Designing a minibinder against an mRNA interferase

A phenylalanine ends the chain of the target, an mRNA interferase from the Terrabacteria group, and places an aromatic ring in a site built from helices, strands and loops. A 92-residue minibinder meets this site with its first and third helices and a loop. All structures and binding outcomes described here come from computation, and none has been measured.

Target sequence: MNCKQGEIYFVNLEPALGTETKKKRPCLVVSNNHYNRLMNTVIVIPISSSEKYLEEKKYVKSPLYFQVNNKKIHGTAMLQHVRTVDMEVRSETKLVAKLDDRDMRKITNNIKQFF

Starting binder sequence: SEEARRLARRIRANMRILLDLFLGEDTTNRRLVERALRAARELMRDARELARFLDDDAREYLYIVYYEHAKHTARFAERALEELDRRARRHH

Predicted starting complex, target first:
């Protein structure tokens, strides 16, 4: 599975613990296309639909919580929760959405400034 | 402690160098790739040292967020350098 930077897929991020609870979330691919081609894993950021990220000032004002609003996806990318993921194992194959380059530049810049 | 703060500063600085490689567009620049590889290796070493000063929760955050990305960046950088070396040999 050859993901491209800026694409959004549903991904199982939660480990199976005990009685297991598997929860797929939309995740944004942030690693560049060269990385994605050469590596068996990609780097993603989960997107949450929880209303708290839209309502509470500590999240709304933070550069670590990026609002994603387009026709296909509505939610908050949680930039500090970057993860390395094997998409062959954890991802659904259907592309959900793709962010434009302007939004991706904002996201990558905010990730760099967080660290 | 001063040592722990020093390690944390260096880890953050090296993380920024890693991010330029795997988030950025210029992954065929040999100097950038080599710098990121060195930064990733140093970060992994510094993270092991810093872990000695941390409680379990902070140690887990350090490994999931910093160490794992450094490990994967080093591996990516090595593969990218191999590609650059192969291209150089095909030319002459």
């Amino acid at each position: 599975m050859n993901c491209k930077q800026g694409e959004i897929y549903f991904v199982n991020l939660e480990p199976a613990l005990g009685t297991e609870t598997k929860k797929k979330r939309p995740c944004l691919v942030v690693s560049n296309n060269h990385y994605n081609r050469l590596m068996n894993t990609v780097i993603v950021i989960p997107i949450s639909s929880s209303e708290k990220y839209l309502e509470e000032k500590k999240y709304v004002k933070s550069p670590l919580y990026f609002q994603v609003n387009n026709k296909k996806i509505h939610g908050t990318a949680m930039l500090q929760h970057v993860r390395t993921v094997d998409m062959e194992v954890r991802s659904e194959t259907k592309l959900v959405a793709k962010l434009d380059d302007r939004d991706m530049r904002k996201i990558t810049n905010n990730i760099k400034q967080f660290f | 402690s001063e040592e722990a703060r020093r390690l944390a500063r260096r880890i953050r600085a090296n993380m920024r160098i890693l991010l330029d490689l795997f988030l950025g567009e210029d992954t065929t620049n040999r100097r950038l790739v080599e710098r990121a590889l060195r930064a990733a290796r140093e970060l992994m070493r510094d993270a092991r040292e810093l872990a000695r000063f941390l409680d379990d929760d902070a140690r887990e955050y350090l490994y999931i967020v910093y160490y794992e990305h450094a490990k994967h960046t080093a591996r990516f950088a090595e593969r990218a350098l191999e590609e650059l070396d192969r291209r150089a040999r095909r030319h002459h």

Each step makes one or more mutations in the binder and compares the result with the best design so far.

What happens when p.Asp20Glu lengthens an acidic side chain in helix 1? The calculation is indifferent, and the starting design stays. Aspartate already forms a salt bridge with target Lys112. Glutamate preserves it and also rests against the lysine, so either length appears able to reach the positive charge.

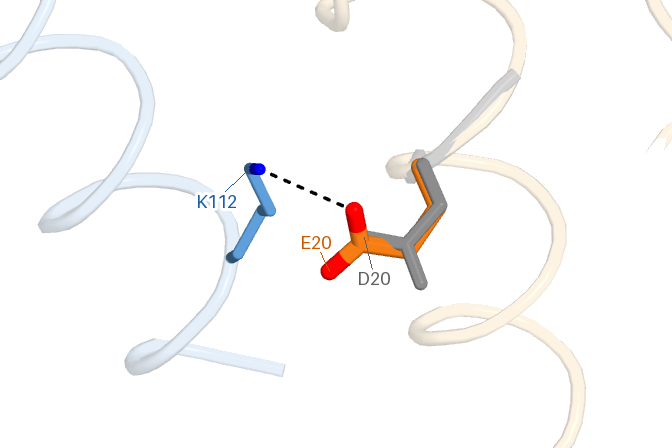
Binder mutation p.Asp20Glu is shown with the old side chain in gray, the new one in orange and target Lys112 in blue. In every panel, a dashed line is a polar contact in that particular model; only those that persist from model to model count as bonds in the text.

How does the design respond to p.Tyr66Ala in helix 3? The mutation is disfavored by the calculation and is dropped. Tyrosine lies against the target's terminal Phe115, whereas alanine makes no lasting contact with the target. A methyl group is probably too small to replace the packing between aromatic side chains.

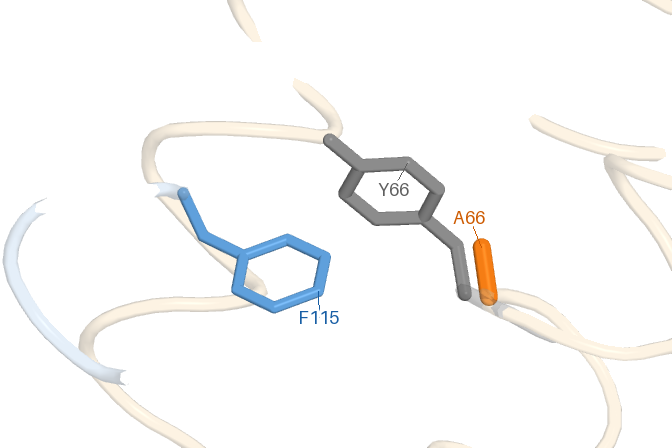
Binder mutation p.Tyr66Ala is shown beside target Phe115.

What comes of pairing p.Arg12Glu in helix 1 with p.Glu83Met in helix 3? The calculation strongly disfavors the pair. Binder Arg12 leans on target Phe115, which glutamate only grazes. At binder position 83, a hydrogen bond to target His34 gives way to nonpolar contact with target Leu38, which binder Arg79 now packs against too. The charge reversal, the lost hydrogen bond or both could be responsible.

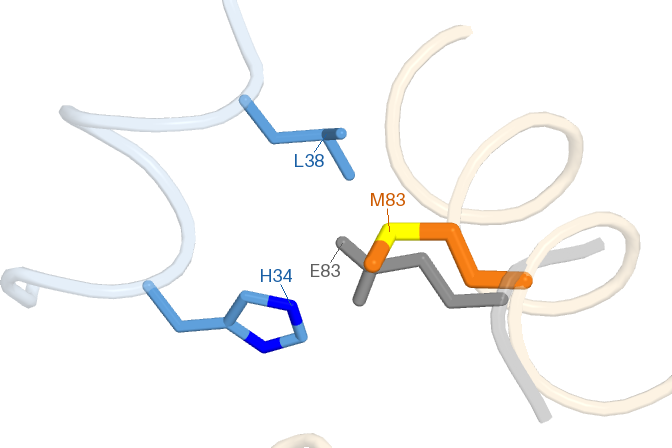
Binder mutation p.Glu83Met appears with target His34 and Leu38.

What does p.Phe76Val do in helix 3? It is strongly disfavored by the calculation. The phenylalanine ring sits among target His34, Tyr35, Leu38 and Met39, a largely nonpolar patch. With valine, the binder cannot be placed reliably on the target, so there are no new contacts to interpret. Losing the broad ring plausibly removes an important support.

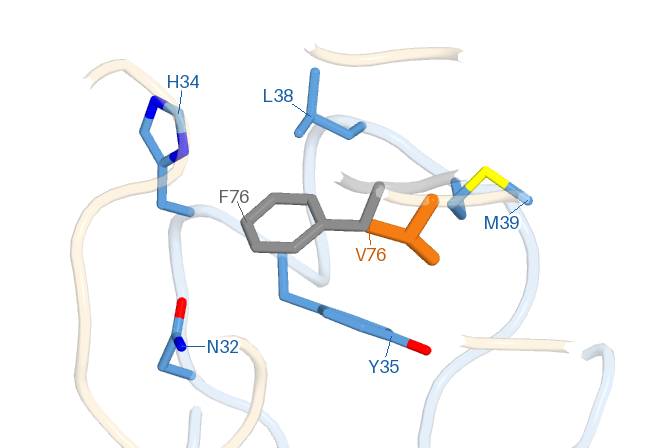
Binder mutation p.Phe76Val is drawn with target His34, Tyr35, Leu38 and Met39.

How does p.Leu23Tyr fare at the end of helix 1? The calculation disfavors it. Leucine nestles against target Val30, Thr108, Ile111 and Lys112, while its backbone hydrogen-bonds to target Gln5. Tyrosine retains much of this packing but loses the Lys112 contact and the hydrogen bond, suggesting that a rigid ring fits the space less comfortably than an aliphatic chain.

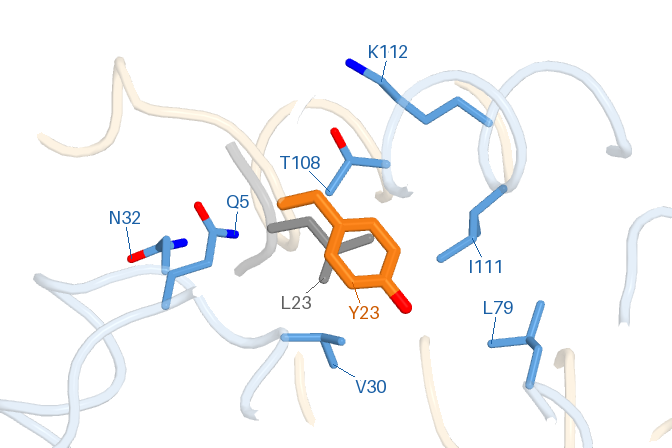
Binder mutation p.Leu23Tyr is shown among target residues including Gln5, Val30, Thr108, Ile111 and Lys112.

What is the effect of p.Leu19Trp, one turn earlier in the same helix? This mutation is disfavored in the calculation. Leucine touches target Ile111, Lys112 and Phe115, and tryptophan exchanges the Lys112 contact for one with target Val82. Binder Arg16 also loses its hydrogen bond to the Phe115 backbone. The bulky indole may disturb the arrangement around the end of the target chain.

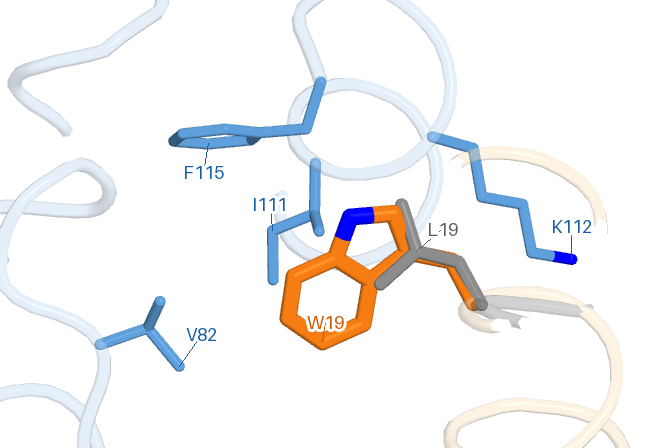
Binder mutation p.Leu19Trp appears with target Val82, Ile111, Lys112 and Phe115.

What follows when p.Arg16Glu reverses a charge in helix 1? The calculation disfavors the reversal. Arginine lies along target Phe115 and hydrogen-bonds to its backbone, while glutamate holds no persistent contact. Glutamate cannot donate that bond, and it may also be repelled by the carboxylate that ends the target chain.

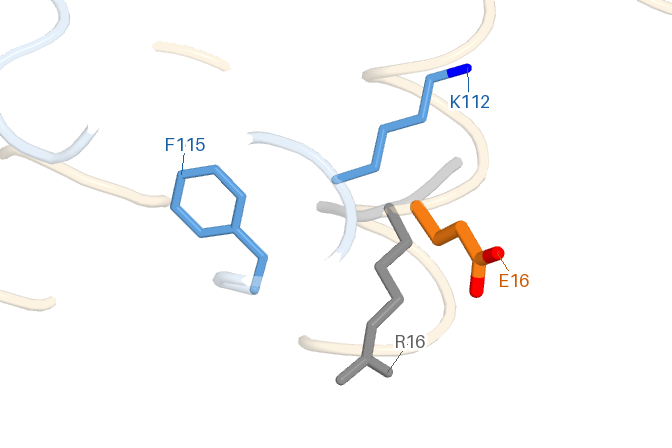
Binder mutation p.Arg16Glu is shown near target Lys112 and Phe115.

How is a larger ring received when p.Phe76Trp is made? It is heavily disfavored by the calculation. Tryptophan still meets target His34, Tyr35, Leu38 and Met39, and binder Thr28 and Ile64 gain contacts with target His34 and Leu17, respectively. However, hydrogen bonds disappear between binder Arg79 and the target Leu38 backbone, and between binder Glu83 and target His34. The extra bulk may push these neighbors out of register.

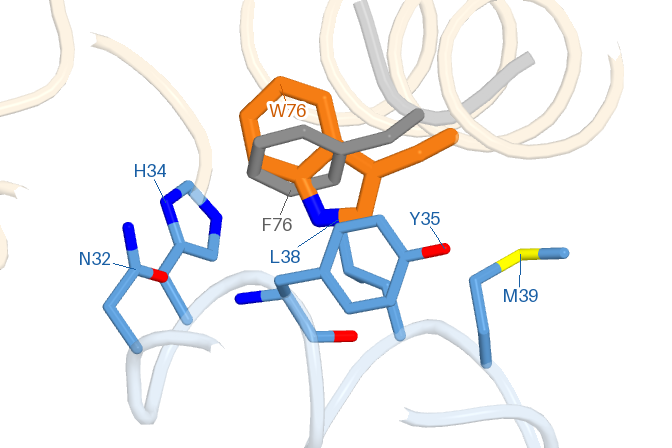
Binder mutation p.Phe76Trp is drawn beside target His34, Tyr35, Leu38 and Met39.

Where does p.Tyr61His in helix 3 leave the design? The calculation rates it about the same, so the starting sequence remains the best design so far. Tyrosine only brushes target Phe114, and histidine has no stable partner on the target. In this design there seems to be little interaction to lose.

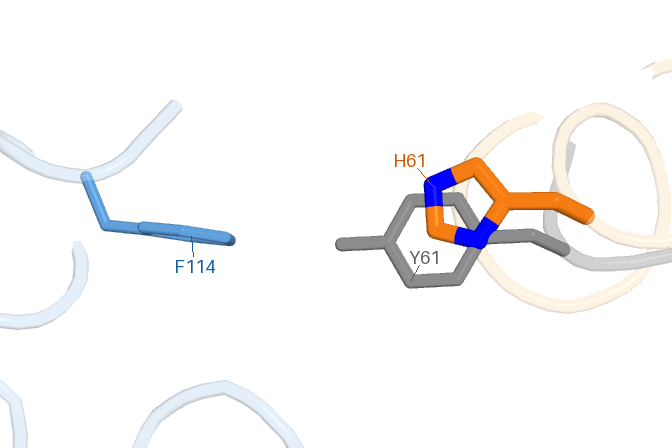
Binder mutation p.Tyr61His appears beside target Phe114.

What happens with p.Gly24Asn, in the loop after helix 1? The added side chain is disfavored by the calculation. Both residues hydrogen-bond through their backbone to target Asn32, so the contacts do not explain the difference. One possibility is that this turn prefers backbone angles that glycine adopts most easily.

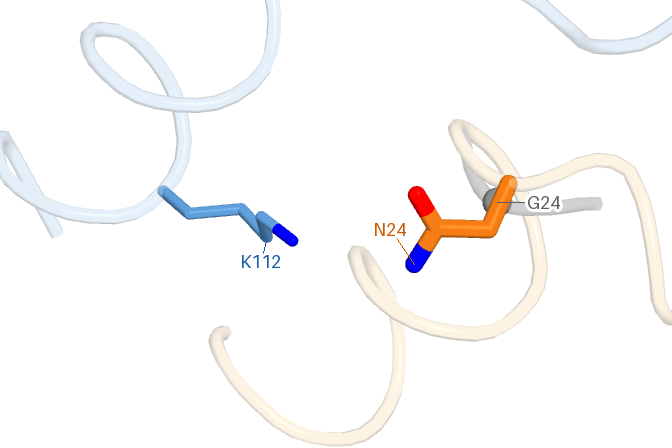
Binder mutation p.Gly24Asn is shown with target Lys112.

How does p.His69Leu in helix 3 compare? The calculation favors it, and it is carried forward in the best design so far. Like histidine, leucine sits against target Ile43 and Val82. Elsewhere, binder Tyr61 gains a hydrogen bond to the backbone of target Gln80. Replacing the imidazole ring may let the helix settle more comfortably against this part of the target.

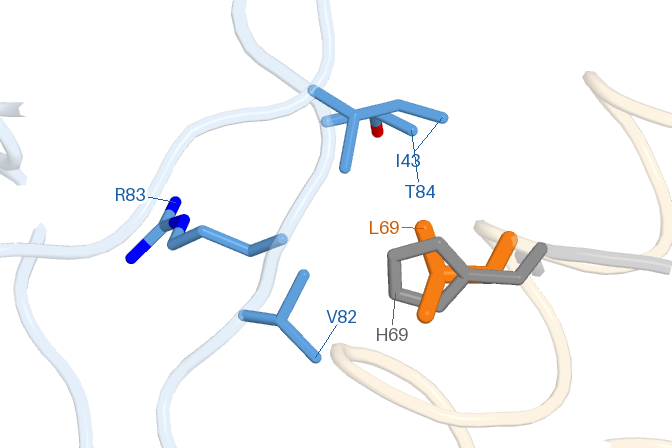
Binder mutation p.His69Leu is drawn with target Ile43, Val82, Arg83 and Thr84.

What results from combining p.Asn14Asp and p.Asp20Glu in helix 1? The pair is favored by the calculation, and both mutations are kept. Binder position 14 has no sustained target contact before or after. Binder Glu20 maintains the salt bridge to target Lys112 and adds packing against it, while binder Leu69 now reaches target Thr84. Although p.Asp20Glu alone was neutral in the starting design, neither mutation is tested separately in this one, so the gain belongs to the pair.

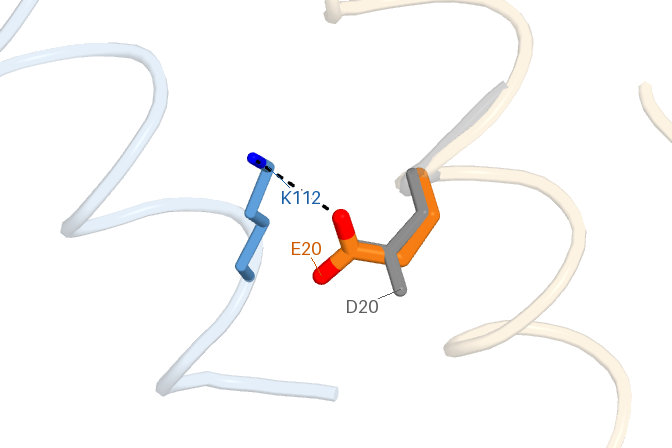
Binder mutation p.Asp20Glu appears next to target Lys112.

What does the calculation make of p.Val65Ala in helix 3? It disfavors the smaller residue. Valine presses against target Phe115, whereas alanine merely skims target Val82. Binder Ile64 and Leu69 also lose their respective contacts with target Arg83 and Thr84. The branched side chain probably helps seat this stretch of helix as well as covering the aromatic ring.

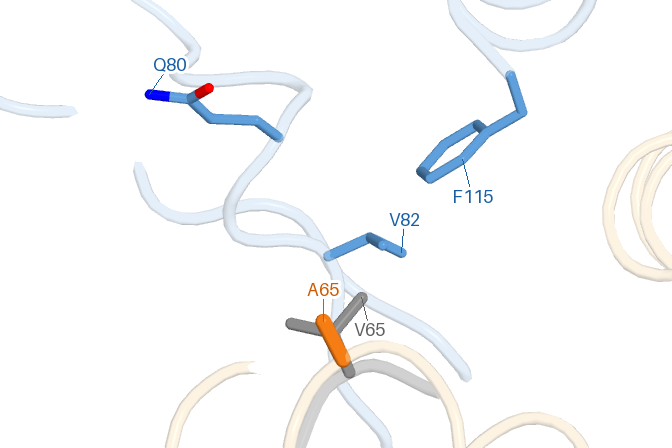
Binder mutation p.Val65Ala is shown with target Gln80, Val82 and Phe115.

How does p.Phe76Thr affect the design? The mutation is disfavored by the calculation. Threonine keeps contact with target Tyr35 and Met39 but not His34 or Leu38. Some packing appears elsewhere, including binder Leu21 against target Tyr35, yet binder Leu19 and Glu20 stop packing against target Lys112, and binder Leu23 loses its hydrogen bond to target Gln5. A small polar residue seems to cover the patch incompletely, with effects that reach helix 1.

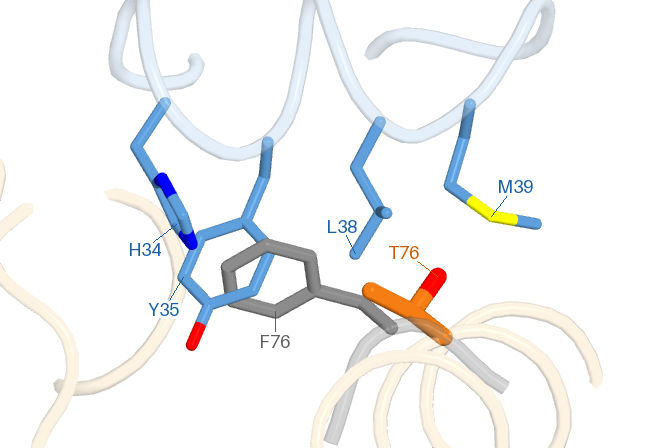
Binder mutation p.Phe76Thr appears with target His34, Tyr35, Leu38 and Met39.

What if p.Leu19Trp is joined by the loop mutation p.Thr28Phe? Together they are strongly disfavored by the calculation. Tryptophan adds target Val82 to leucine's contacts, and phenylalanine rests on target His34, which threonine hardly reached. Meanwhile, binder Arg16 loses both its packing and its hydrogen bond with target Phe115, and binder Ile64 leaves target Arg83. That hydrogen bond also vanished with p.Leu19Trp alone, which suggests crowding by tryptophan, though the share due to p.Thr28Phe is unknown.

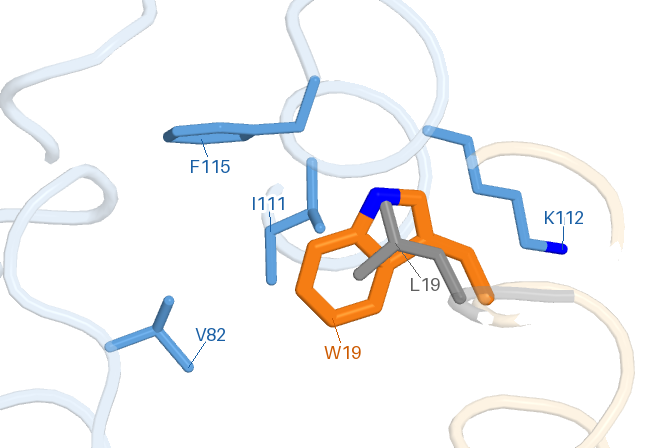
Binder mutation p.Leu19Trp is drawn among target Val82, Ile111, Lys112 and Phe115.

How do p.Arg16Val and p.Leu23Lys fare together in helix 1? The calculation disfavors them by a wide margin. Valine touches target Lys112 in place of arginine's interactions with target Phe115. Lysine gives up leucine's nonpolar niche and only glances off target Gln5. The binder shifts, gaining some contacts while its Met15 and Leu19 come away from target Phe115. Losing a hydrogen-bond donor and bringing a charge to a nonpolar surface could each contribute.

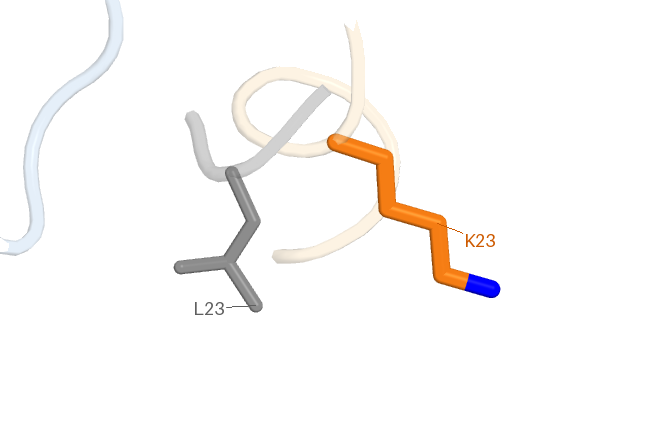
Binder mutation p.Leu23Lys is shown with the old binder laid onto the new pose and no target residue near enough to draw.

What does p.Leu23Met change? The calculation shows no real preference, and leucine stays. Methionine reproduces the packing against target Val30, Thr108, Ile111 and Lys112, along with the backbone hydrogen bond to target Gln5. A flexible, nonpolar chain of similar size apparently fills the space about as well.

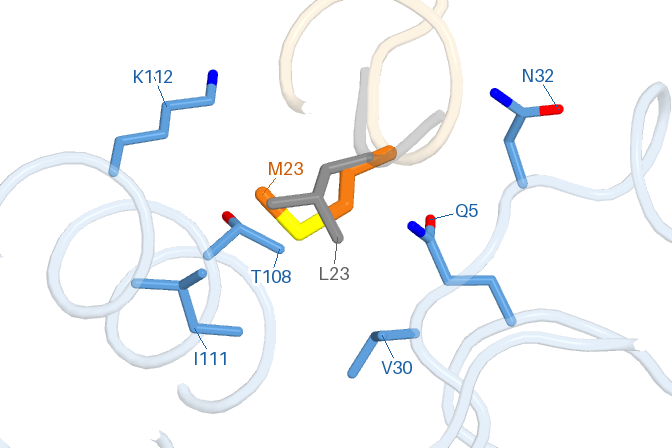
Binder mutation p.Leu23Met appears among target residues including Gln5, Val30, Thr108, Ile111 and Lys112.

What happens when p.Leu69Asn puts an amide in helix 3? It is favored by the calculation and becomes part of the best design so far. Leucine lay against target Ile43, Val82, Arg83 and Thr84. Asparagine still packs with Ile43 and Arg83, and it hydrogen-bonds to the backbones of Val82 and Thr84 and to the Thr84 side chain. A compact amide can both donate and accept, so it probably satisfies polar groups that leucine could not bond with and histidine did not engage.

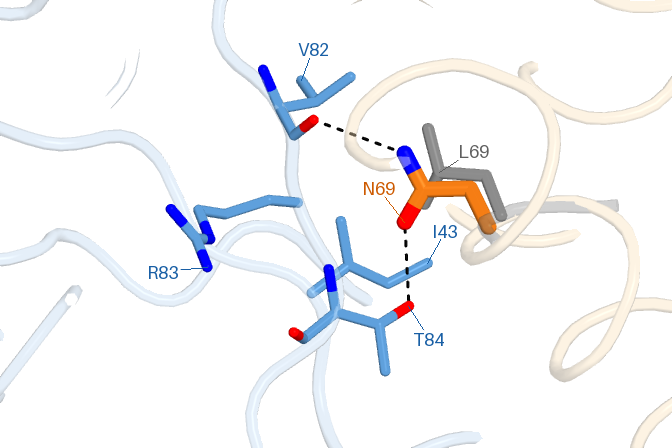
Binder mutation p.Leu69Asn is shown beside target Ile43, Val82, Arg83 and Thr84.

How does p.His72Tyr perform, one turn farther along helix 3? It is neither favored nor disfavored by the calculation and is not kept. Histidine contacts target Thr41 and Thr84, and tyrosine extends that packing to target Met39. The wider reach brings no evident advantage in predicted binding.

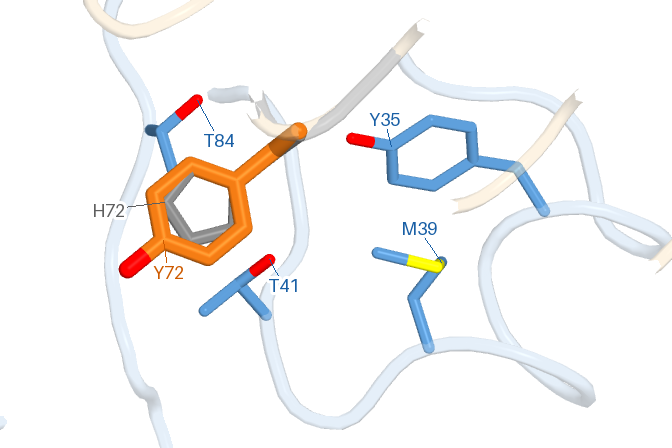
Binder mutation p.His72Tyr is drawn with target Tyr35, Met39, Thr41 and Thr84.

The best design overall carries p.Asn14Asp, p.Asp20Glu and p.His69Asn, the last reached by way of leucine. The calculation strongly favors it over the starting design, and its interface is predicted with confidence.

Final binder sequence: SEEARRLARRIRADMRILLELFLGEDTTNRRLVERALRAARELMRDARELARFLDDDAREYLYIVYYENAKHTARFAERALEELDRRARRHH

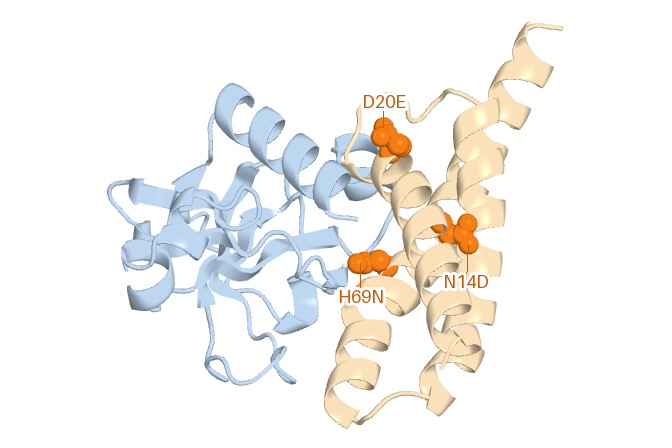
The whole final complex is shown with the target in pale blue, the binder in pale orange and the side chains that differ from the start as orange spheres.

What, then, does this target want from a binder? The predictions favor enclosing target Phe115 with binder Leu19, Val65 and Tyr66, while binder Arg16 hydrogen-bonds to its backbone. On the patch formed by target His34, Tyr35, Leu38 and Met39, they favor phenylalanine at binder position 76 over both the smaller and the larger residues tried. Binder position 23 does best with leucine or methionine, followed by glycine at 24. At binder position 69, the preferred residue is asparagine, whose amide meets the target backbone at Val82 and Thr84. An acidic residue at binder position 20 pairs with target Lys112, and binder Glu20 is favored in combination with Asp14. Binder positions 61 and 72 tolerate the exchanges tried, although Tyr61 was tested before it gained its hydrogen bond.

The predictions argue against trimming binder position 65 or 66 to alanine, reversing the charge at 16, or placing tryptophan at 19 or 76 or tyrosine at 23. They favor side chains that fit their own space while leaving nearby hydrogen bonds intact.